Target, the phosphatase-like domain of a beta-lactamase hydrolase-like protein from Methylobacillus: MTLTTNTFSDKFSSCPQLTVEQVADAAAAGFKTIINNRPDGEGGAEQPRSEDIRQAAEAHGLRYVHIPVVPGQMTPAQVEELAALLPSLPTPILGFCKLGTRAVNIYQQALARSPQS

Starting binder, a nanobody of 125 residues: QVQLVESGGGSVQAGGSLRLSCAASGTKLRILAAGWFRQAPGKEREGVAALNSFFGITYYADSVKGRFTVSLDNAKNTVYLQMNSLKPEDTALYYCAASFWVDDPDDWIGNFDYWGQGTQVTVSA

Folding the sequences together gives this model.
Amino acid sequence: MTLTTNTFSDKFSSCPQLTVEQVADAAAAGFKTIINNRPDGEGGAEQPRSEDIRQAAEAHGLRYVHIPVVPGQMTPAQVEELAALLPSLPTPILGFCKLGTRAVNIYQQALARSPQS
Amino acid sequence: QVQLVESGGGSVQAGGSLRLSCAASGTKLRILAAGWFRQAPGKEREGVAALNSFFGITYYADSVKGRFTVSLDNAKNTVYLQMNSLKPEDTALYYCAASFWVDDPDDWIGNFDYWGQGTQVTVSA
Repeated sequence: MTLTTNTFSDKFSSCPQLTVEQVADAAAAGFKTIINNRPDGEGGAEQPRSEDIRQAAEAHGLRYVHIPVVPGQMTPAQVEELAALLPSLPTPILGFCKLGTRAVNIYQQALARSPQS
Repeated sequence: QVQLVESGGGSVQAGGSLRLSCAASGTKLRILAAGWFRQAPGKEREGVAALNSFFGITYYADSVKGRFTVSLDNAKNTVYLQMNSLKPEDTALYYCAASFWVDDPDDWIGNFDYWGQGTQVTVSA
């Protein structure tokens, strides 16, 4: 297995930057949604573009969401955007950014928007 | 409201063991980093042990290395401090601290958002 993930729950895991090739590994591992929290261009020419990851995800039948979060600058609007999407996203979800930290942080904050659960 | 509740403190003779627990309540958020701190009377609070579960990193003060172990039970959202081979110098009020946010790996120990009220550990000679 070429994909190392950090399991947060049965519904969400995070990982560092995915390659286009690793999208197939995510599908094989059973993930149904990929969330990209990394702005395009952040890692220069070596960073896969969001569009390339999206095309690979959709080719494998996965949902794809791109909510770019600049390091240290996550906003309430970004949290609200994810919170609104979560009920419709098939699980388990794999979230990524450069290291996975932004992905787990925004996911946790979006979950906290569910006061009745 | 988020609350951290410590338990497991008490009195023990030198050479003994105690296990402290720190449970997070009032939140759906999971602990991603946690630490144990202690303050003896008349001294500044000092860090004892910490962990960052996201990066898999632990920290121990030199005075407790090899004797104390910090751990996290994700299912119970509870942090533990196993304290073995206790010495009178370990006597202090022990505080749990936790964060539900993952910071940069180089500066995570000092950035805990929530703190417990403390549990007393007393080690007699």

The site on the target combines a helical surface (Thr101, Val104, Asn105, Gln108, Gln109 and Ala112), strand residues (Asn6 to Ser9, and Ser14) and the loop residues Leu99 and Gly100. The nanobody meets it with all three of its binding loops, CDR1, CDR2 and CDR3. Numbering runs sequentially along each chain and follows no antibody scheme.

Every structure and outcome here comes from computation, not from an experiment. Each design makes substitutions in the parent sequence, meaning the best binder so far, and is compared with it.

The first design, Val102→Glu in CDR3, is predicted to harm binding. The parent's valine packs against the target's Thr101, while its backbone hydrogen bonds to Asn105. With glutamate, the binder has no reliable placement, so new contacts cannot be read. A long polar side chain plausibly suits this spot less well than a compact nonpolar one. The parent is kept.

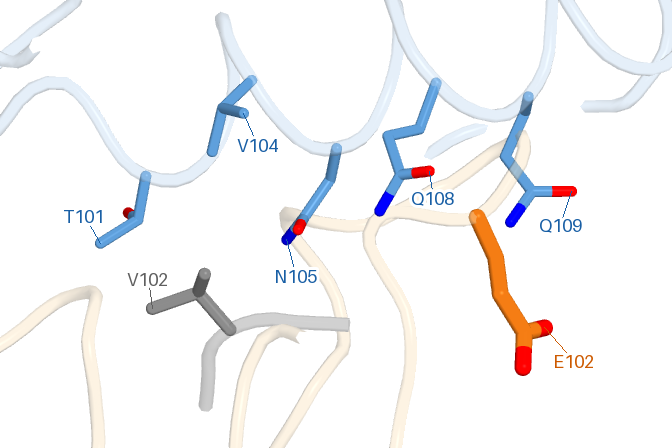
Val102→Glu laid onto the parent's pose near target Thr101, Val104 and Asn105, with the old side chain gray, the new one orange and target residues blue. Here and below, any dashes link polar atoms that lie close in one sampled model; the discussion ignores those that don't recur across predictions.

With Arg30→Leu, Phe100→Ser and Trp101→Ser together, predicted affinity sinks below the parent's. The binder's Arg30 lies against the target's Phe8 and hydrogen bonds to its backbone, a bond that a leucine side chain cannot make. Trp101 packs on target Met74 and Asn105, and Phe100 bonds through its backbone to Gln108. The variant finds no convincing pose, and no one substitution can be blamed.

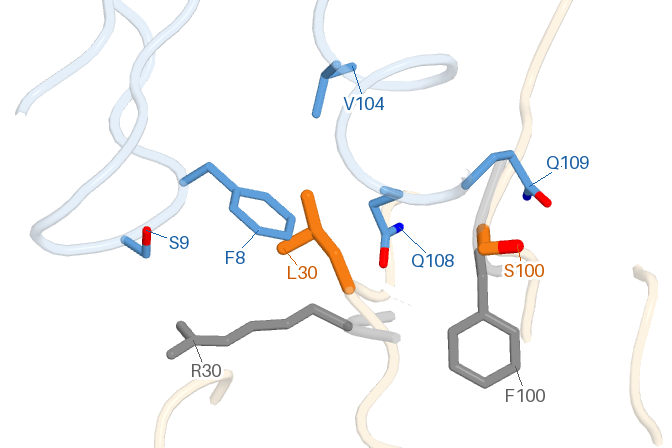
Arg30→Leu and Phe100→Ser laid onto the parent's pose, with target Phe8, Val104 and Gln108.

The Leu32→Ile form of the binder is expected to grip the target less tightly. In CDR1, Leu32 rests on the target's nonpolar Phe8 and Val104, and with isoleucine the docking becomes uncertain. The two side chains are isomers, but isoleucine branches closer to the backbone. This suggests that shape matters here as well as hydrophobicity.

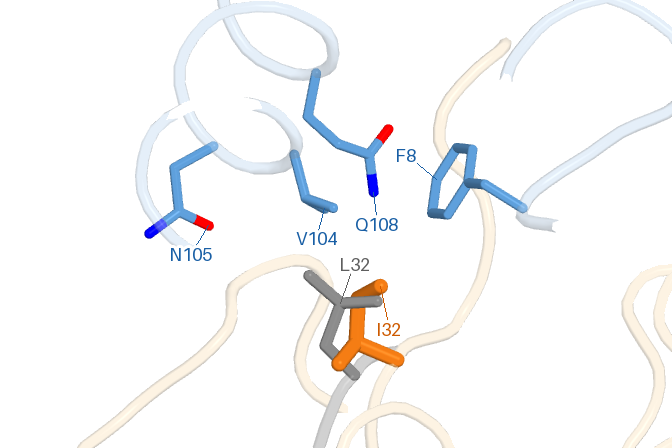
Leu32→Ile beside target Phe8, Val104 and Gln108.

The combined effect of Arg30→Tyr, Phe55→Arg and Val102→Thr on predicted binding is detrimental. Arginine's contacts with target Phe8 are again at stake, and the two nonpolar side chains that touch target Thr101 become charged or polar. Any of these changes could contribute, and the modelled complex is too uncertain to separate them.

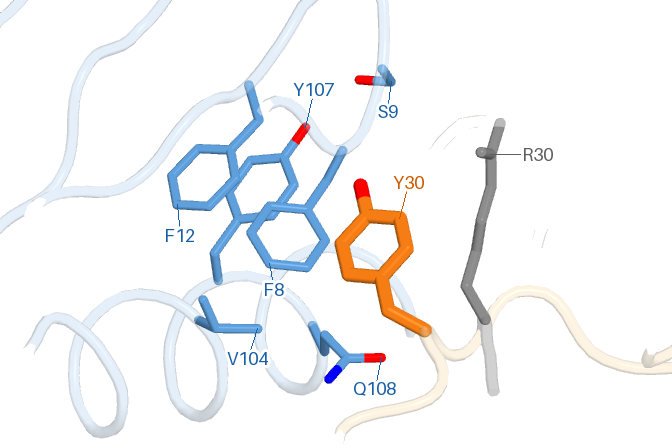
Arg30→Tyr near target Phe8, Ser9 and Gln108.

With Phe55→Tyr in CDR2, the binder's computed hold on the target is essentially unchanged. Phenylalanine packs on the target's Thr101, whereas tyrosine only grazes it. The position seems to tolerate an added hydroxyl on the ring without profiting from it, so the parent keeps Phe55.

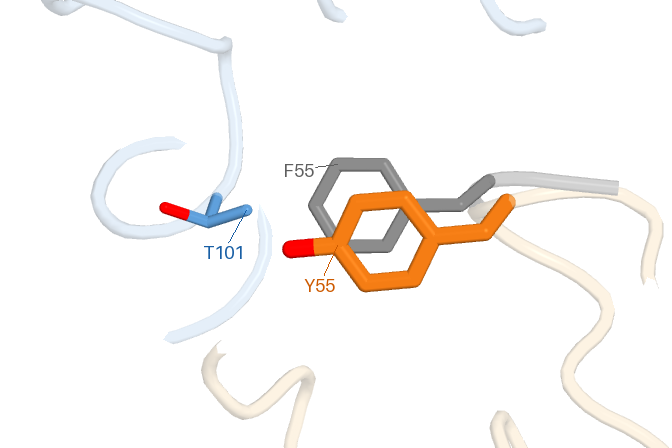
Phe55→Tyr next to target Thr101.

Pairing Phe54→Tyr with Phe55→Val in CDR2 disfavors binding in the prediction. The parent's Phe54 reaches across target Asn6, Gly100, Thr101 and Val104, with Phe55 also touching Thr101. The variant has no dependable binding mode. An extra hydroxyl may be hard to house at 54, or valine may be too short at 55.

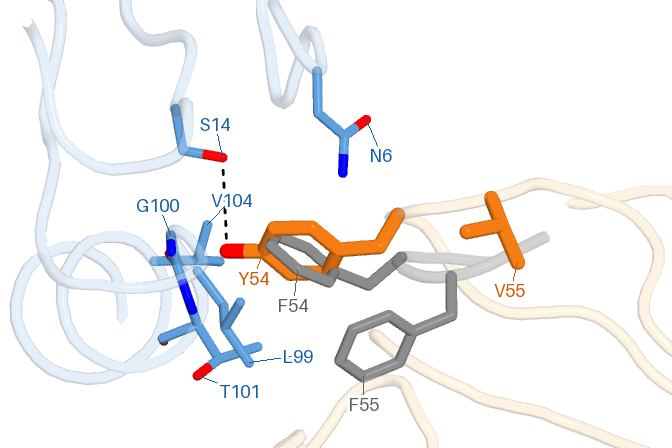
Phe54→Tyr and Phe55→Val, with target Asn6, Gly100, Thr101 and Val104.

Leu29→Tyr with Val102→Ile is predicted to be harmful. Leu29 in CDR1 lies along the target helix at Gln108 and Ala112, and Val102 sits against Thr101. Both replacements are larger, so crowding is a possible cause, but the variant's placement is too doubtful to show it.

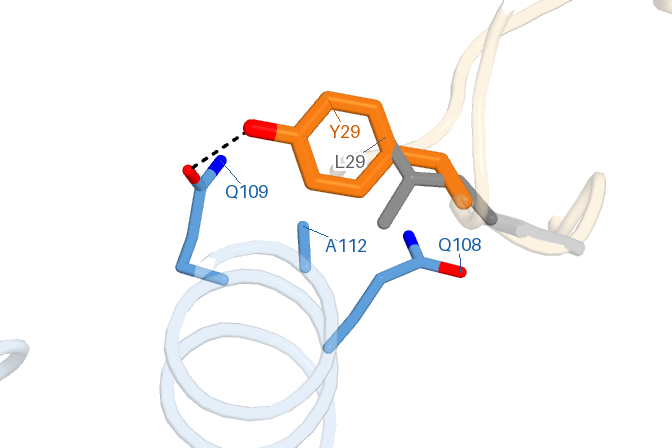
Leu29→Tyr facing target Gln108, Gln109 and Ala112.

For the variant carrying Lys28→Leu, Leu29→Gln and Phe54→His, predicted affinity falls far below the parent's. Lys28 only brushes the target's Ser117, but Leu29 and Phe54 both supply nonpolar packing. Making those two polar is a plausible reason why no credible pose remains, though the three substitutions cannot be untangled.

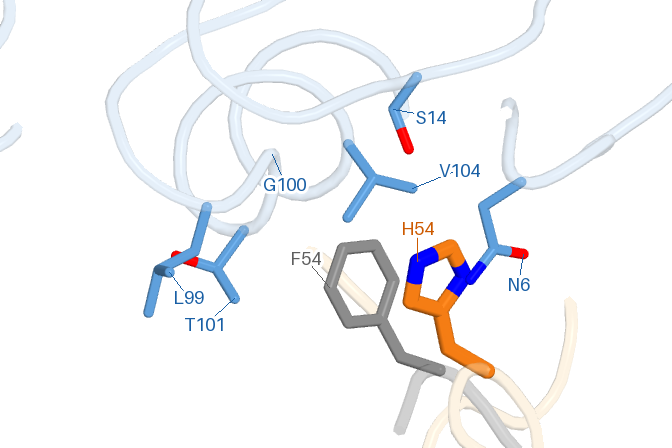
Phe54→His laid onto the parent's pose among target Asn6, Gly100, Thr101 and Val104.

The Phe54→Lys form is expected to bind less tightly. A flexible, charged chain replaces the ring that covered the target's Gly100, Thr101 and Val104, and the binder no longer docks convincingly. Because this substitution stands alone, it supports the inference that position 54 prefers a nonpolar side chain.

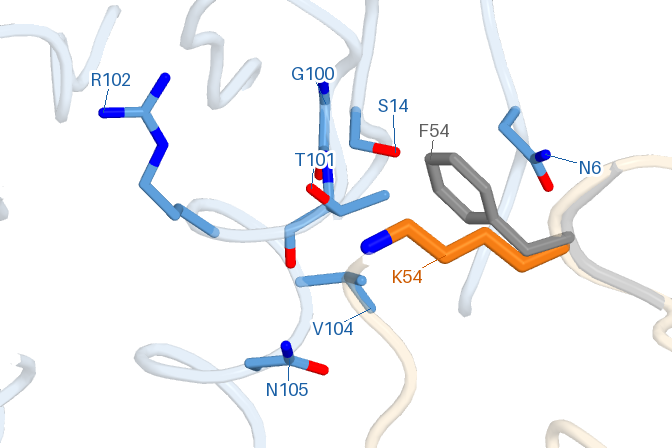
Phe54→Lys laid onto the parent's pose near target Thr101, Arg102 and Val104.

The effect of Pro105→Leu in CDR3 on computed binding is favorable. Neither proline nor leucine makes a lasting contact with the target in these models. The additions appear in CDR1, where Lys28 now packs on target Ala112 and Leu29 on Gln109. Removing proline's backbone constraint may let the binder settle differently, although the contacts do not establish this. The design becomes the parent sequence.

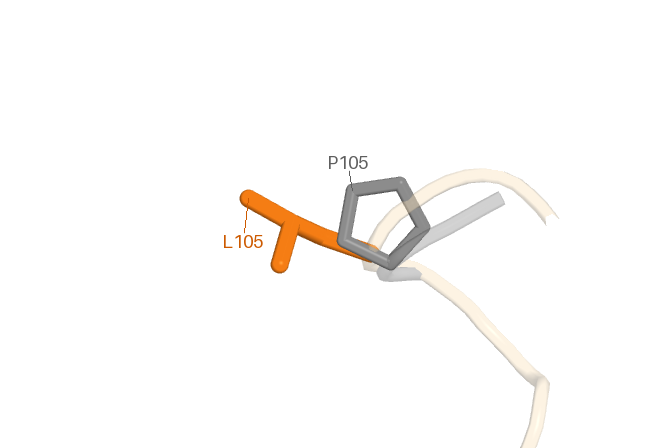
Pro105→Leu, with no target residue near enough to be drawn.

With Val102→Gln, the predicted hold on the target loosens sharply. Valine's packing on target Thr101 and its backbone bond to Asn105 give way to an unresolved pose. Glutamine resembles glutamate but is neutral, so charge alone cannot explain both results. Length or polarity is the likelier problem, and Val102 stays.

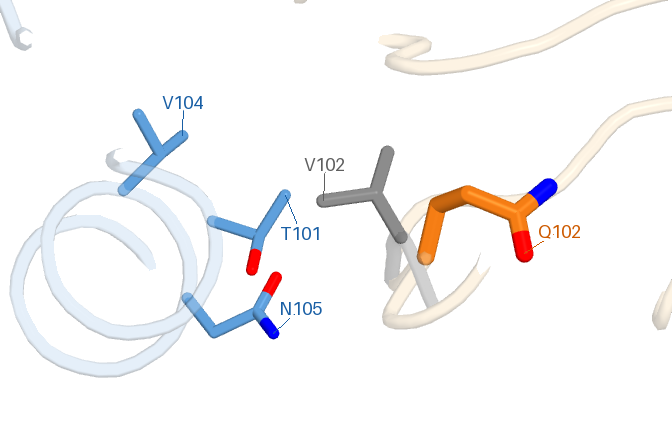
Val102→Gln beside target Thr101, Val104 and Asn105.

Phe54→Val has a neutral influence on predicted binding. Valine keeps the packing on target Thr101 and Val104, gives up Gly100, and forms a backbone hydrogen bond to Asn6. Elsewhere, the binder's Leu32 packs on Val104 and its framework Asn74 bonds to the backbone of Phe8, while Leu29 loses Gln109 and Val102 loses Thr101. These changes appear to balance, suggesting that position 54 need not be aromatic. The parent is retained.

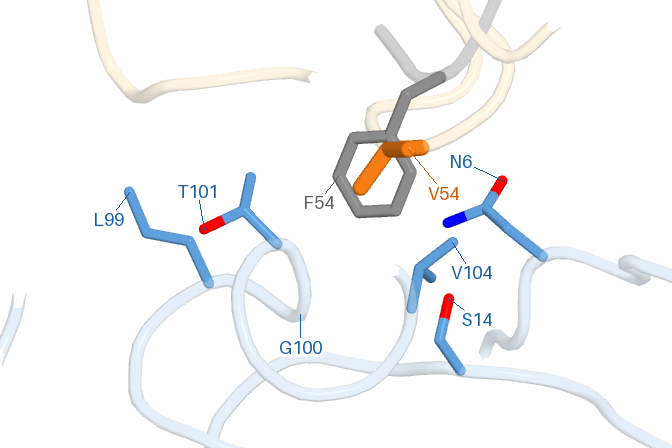
Phe54→Val among target Asn6, Gly100, Thr101 and Val104.

Combining Phe54→Val with Asp103→Asn and Asp104→Thr is harmful to modelled binding. Val54 makes the same contacts as it does alone. The binder's residue 103 skims target Thr101 before and after, and its residue 104 has no persistent contact. Since the valine alone is neutral, the cost probably involves one or both CDR3 substitutions, but the contacts do not explain it.

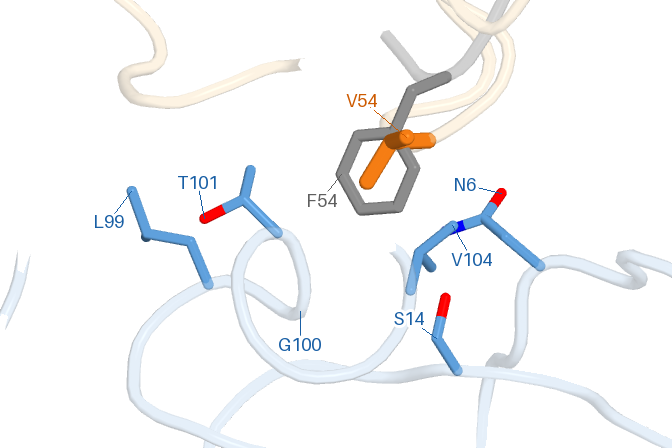
Phe54→Val as modelled in this design, near target Asn6, Thr101 and Val104.

With Trp101→Lys and Asp106→Asn in CDR3, predicted affinity rises above the parent's. Tryptophan packs on the target's Met74 and Asn105, whereas lysine hardly reaches Asn105, and residue 106 makes no regular contact in either form. The contacts therefore do not account for the gain. Both substitutions make the loop's net charge more positive, which may matter, but neither is tested alone. Both are carried into the new parent.

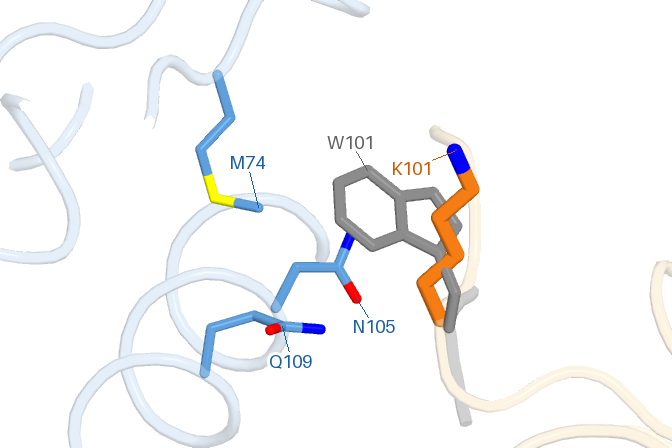
Trp101→Lys near target Met74, Asn105 and Gln109.

The form bearing Asn52→Ile, Phe54→Val and Asp103→Asn is expected to grip the target far more tightly. The parent's Phe54 covers target Asn6, Gly100, Thr101 and Val104, with a backbone bond to Asn6. Val54 instead packs on Asn6 and Phe8, and neighboring Phe55 gains Gly100. The binder's Leu32 picks up Val104 and Gln108, while Lys28 loses Ala112. Neither Ile52 nor Asn103 holds a stable contact with the target.

The smaller valine may leave room for its neighbors to pack, with Ile52 perhaps shaping the loop. However, Val54 alone is neutral in an earlier parent, and Asn103 also appears in a design predicted to be weaker, so the credit belongs to the combination. All three enter the parent sequence.

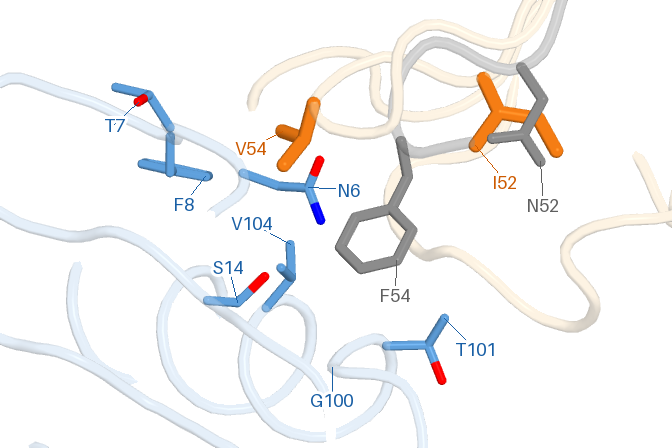
Phe54→Val and Asn52→Ile, with target Asn6, Phe8, Gly100, Thr101 and Val104.

The effect of Arg30→Lys on predicted binding is strongly detrimental. The binder's backbone bond to target Gln108 survives, but both the packing on Phe8 and the hydrogen bond to its backbone disappear. Lysine keeps the positive charge, so what counts is probably arginine's flat guanidinium group, which can lie against a ring while donating hydrogen bonds. Arg30 stays.

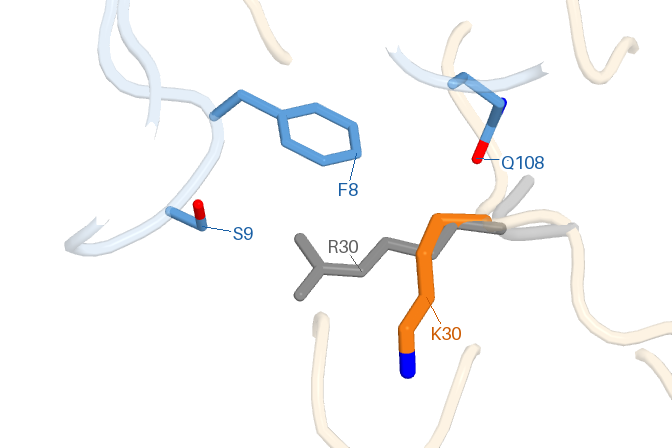
Arg30→Lys beside target Phe8, Ser9 and Gln108.

With Leu29→Phe, Leu32→Phe and Val54→Ile, the computed hold loosens greatly. In the parent, Leu29 packs on target Gln108 and Gln109, Leu32 on Val104 and Gln108, and Val54 on Asn6 and Phe8. All three grow while staying nonpolar, and no trustworthy pose results. Overfilling a close fit is a reasonable inference, though it cannot be assigned to one position.

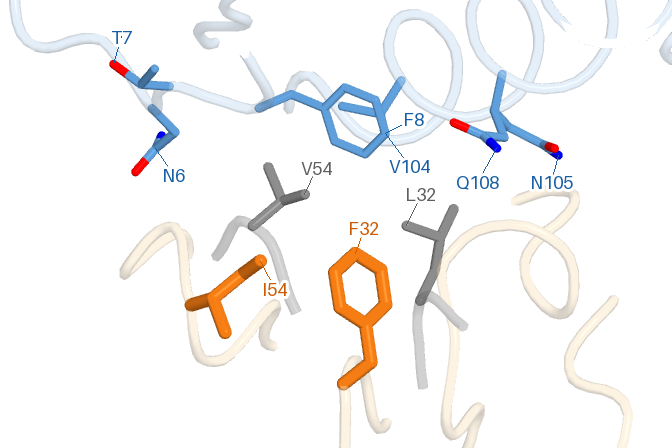
Val54→Ile and Leu32→Phe, with target Asn6, Phe8, Val104 and Gln108.

The best design overall carries Asn52→Ile, Phe54→Val, Trp101→Lys, Asp103→Asn, Pro105→Leu and Asp106→Asn. It is predicted to bind far better than the starting nanobody, with a confidently modelled interface in which Leu105 now also touches the target's Thr101.

Its sequence is: QVQLVESGGGSVQAGGSLRLSCAASGTKLRILAAGWFRQAPGKEREGVAALISVFGITYYADSVKGRFTVSLDNAKNTVYLQMNSLKPEDTALYYCAASFKVNDLNDWIGNFDYWGQGTQVTVSA

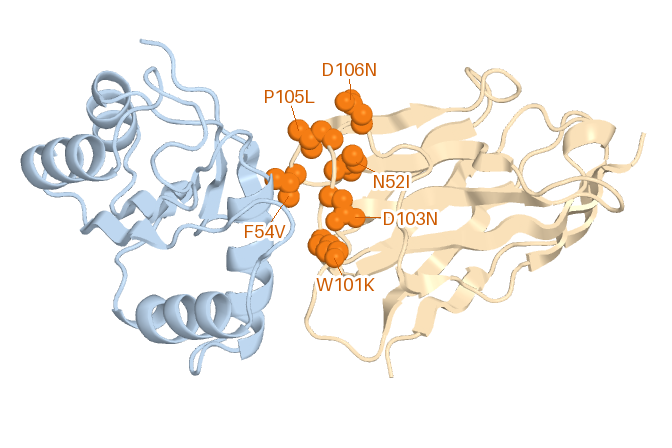
The whole final complex, with the target pale blue, the binder pale orange and the side chains that differ from the start as orange spheres.

Against this target, the predictions favor one specific polar anchor surrounded by well-fitted nonpolar side chains. The anchor is the binder's Arg30, which engages both the side chain and the backbone of target Phe8, and which lysine does not replace. Leucines at 29 and 32 cover the target helix from Val104 to Gln109. A nonpolar residue at 54, valine in the best design, meets Asn6 and Phe8, while an aromatic ring at 55 spans Asn6, Gly100, Thr101 and Val104. In CDR3, compact Val102 and Leu105 rest on target Thr101. Backbone hydrogen bonds run from binder residues 30 and 100 to Gln108, and from 102 to Asn105.

The predictions disfavor long polar side chains at 102, lysine at 54 and isoleucine at 32. Designs with aromatic rings at 29 or 32 also fare poorly, although those come only in combinations. Tryptophan at 101 is dispensable, and the gains all involve loop positions with little or no direct contact at the time, so these are worth exploring while the main contacts are preserved.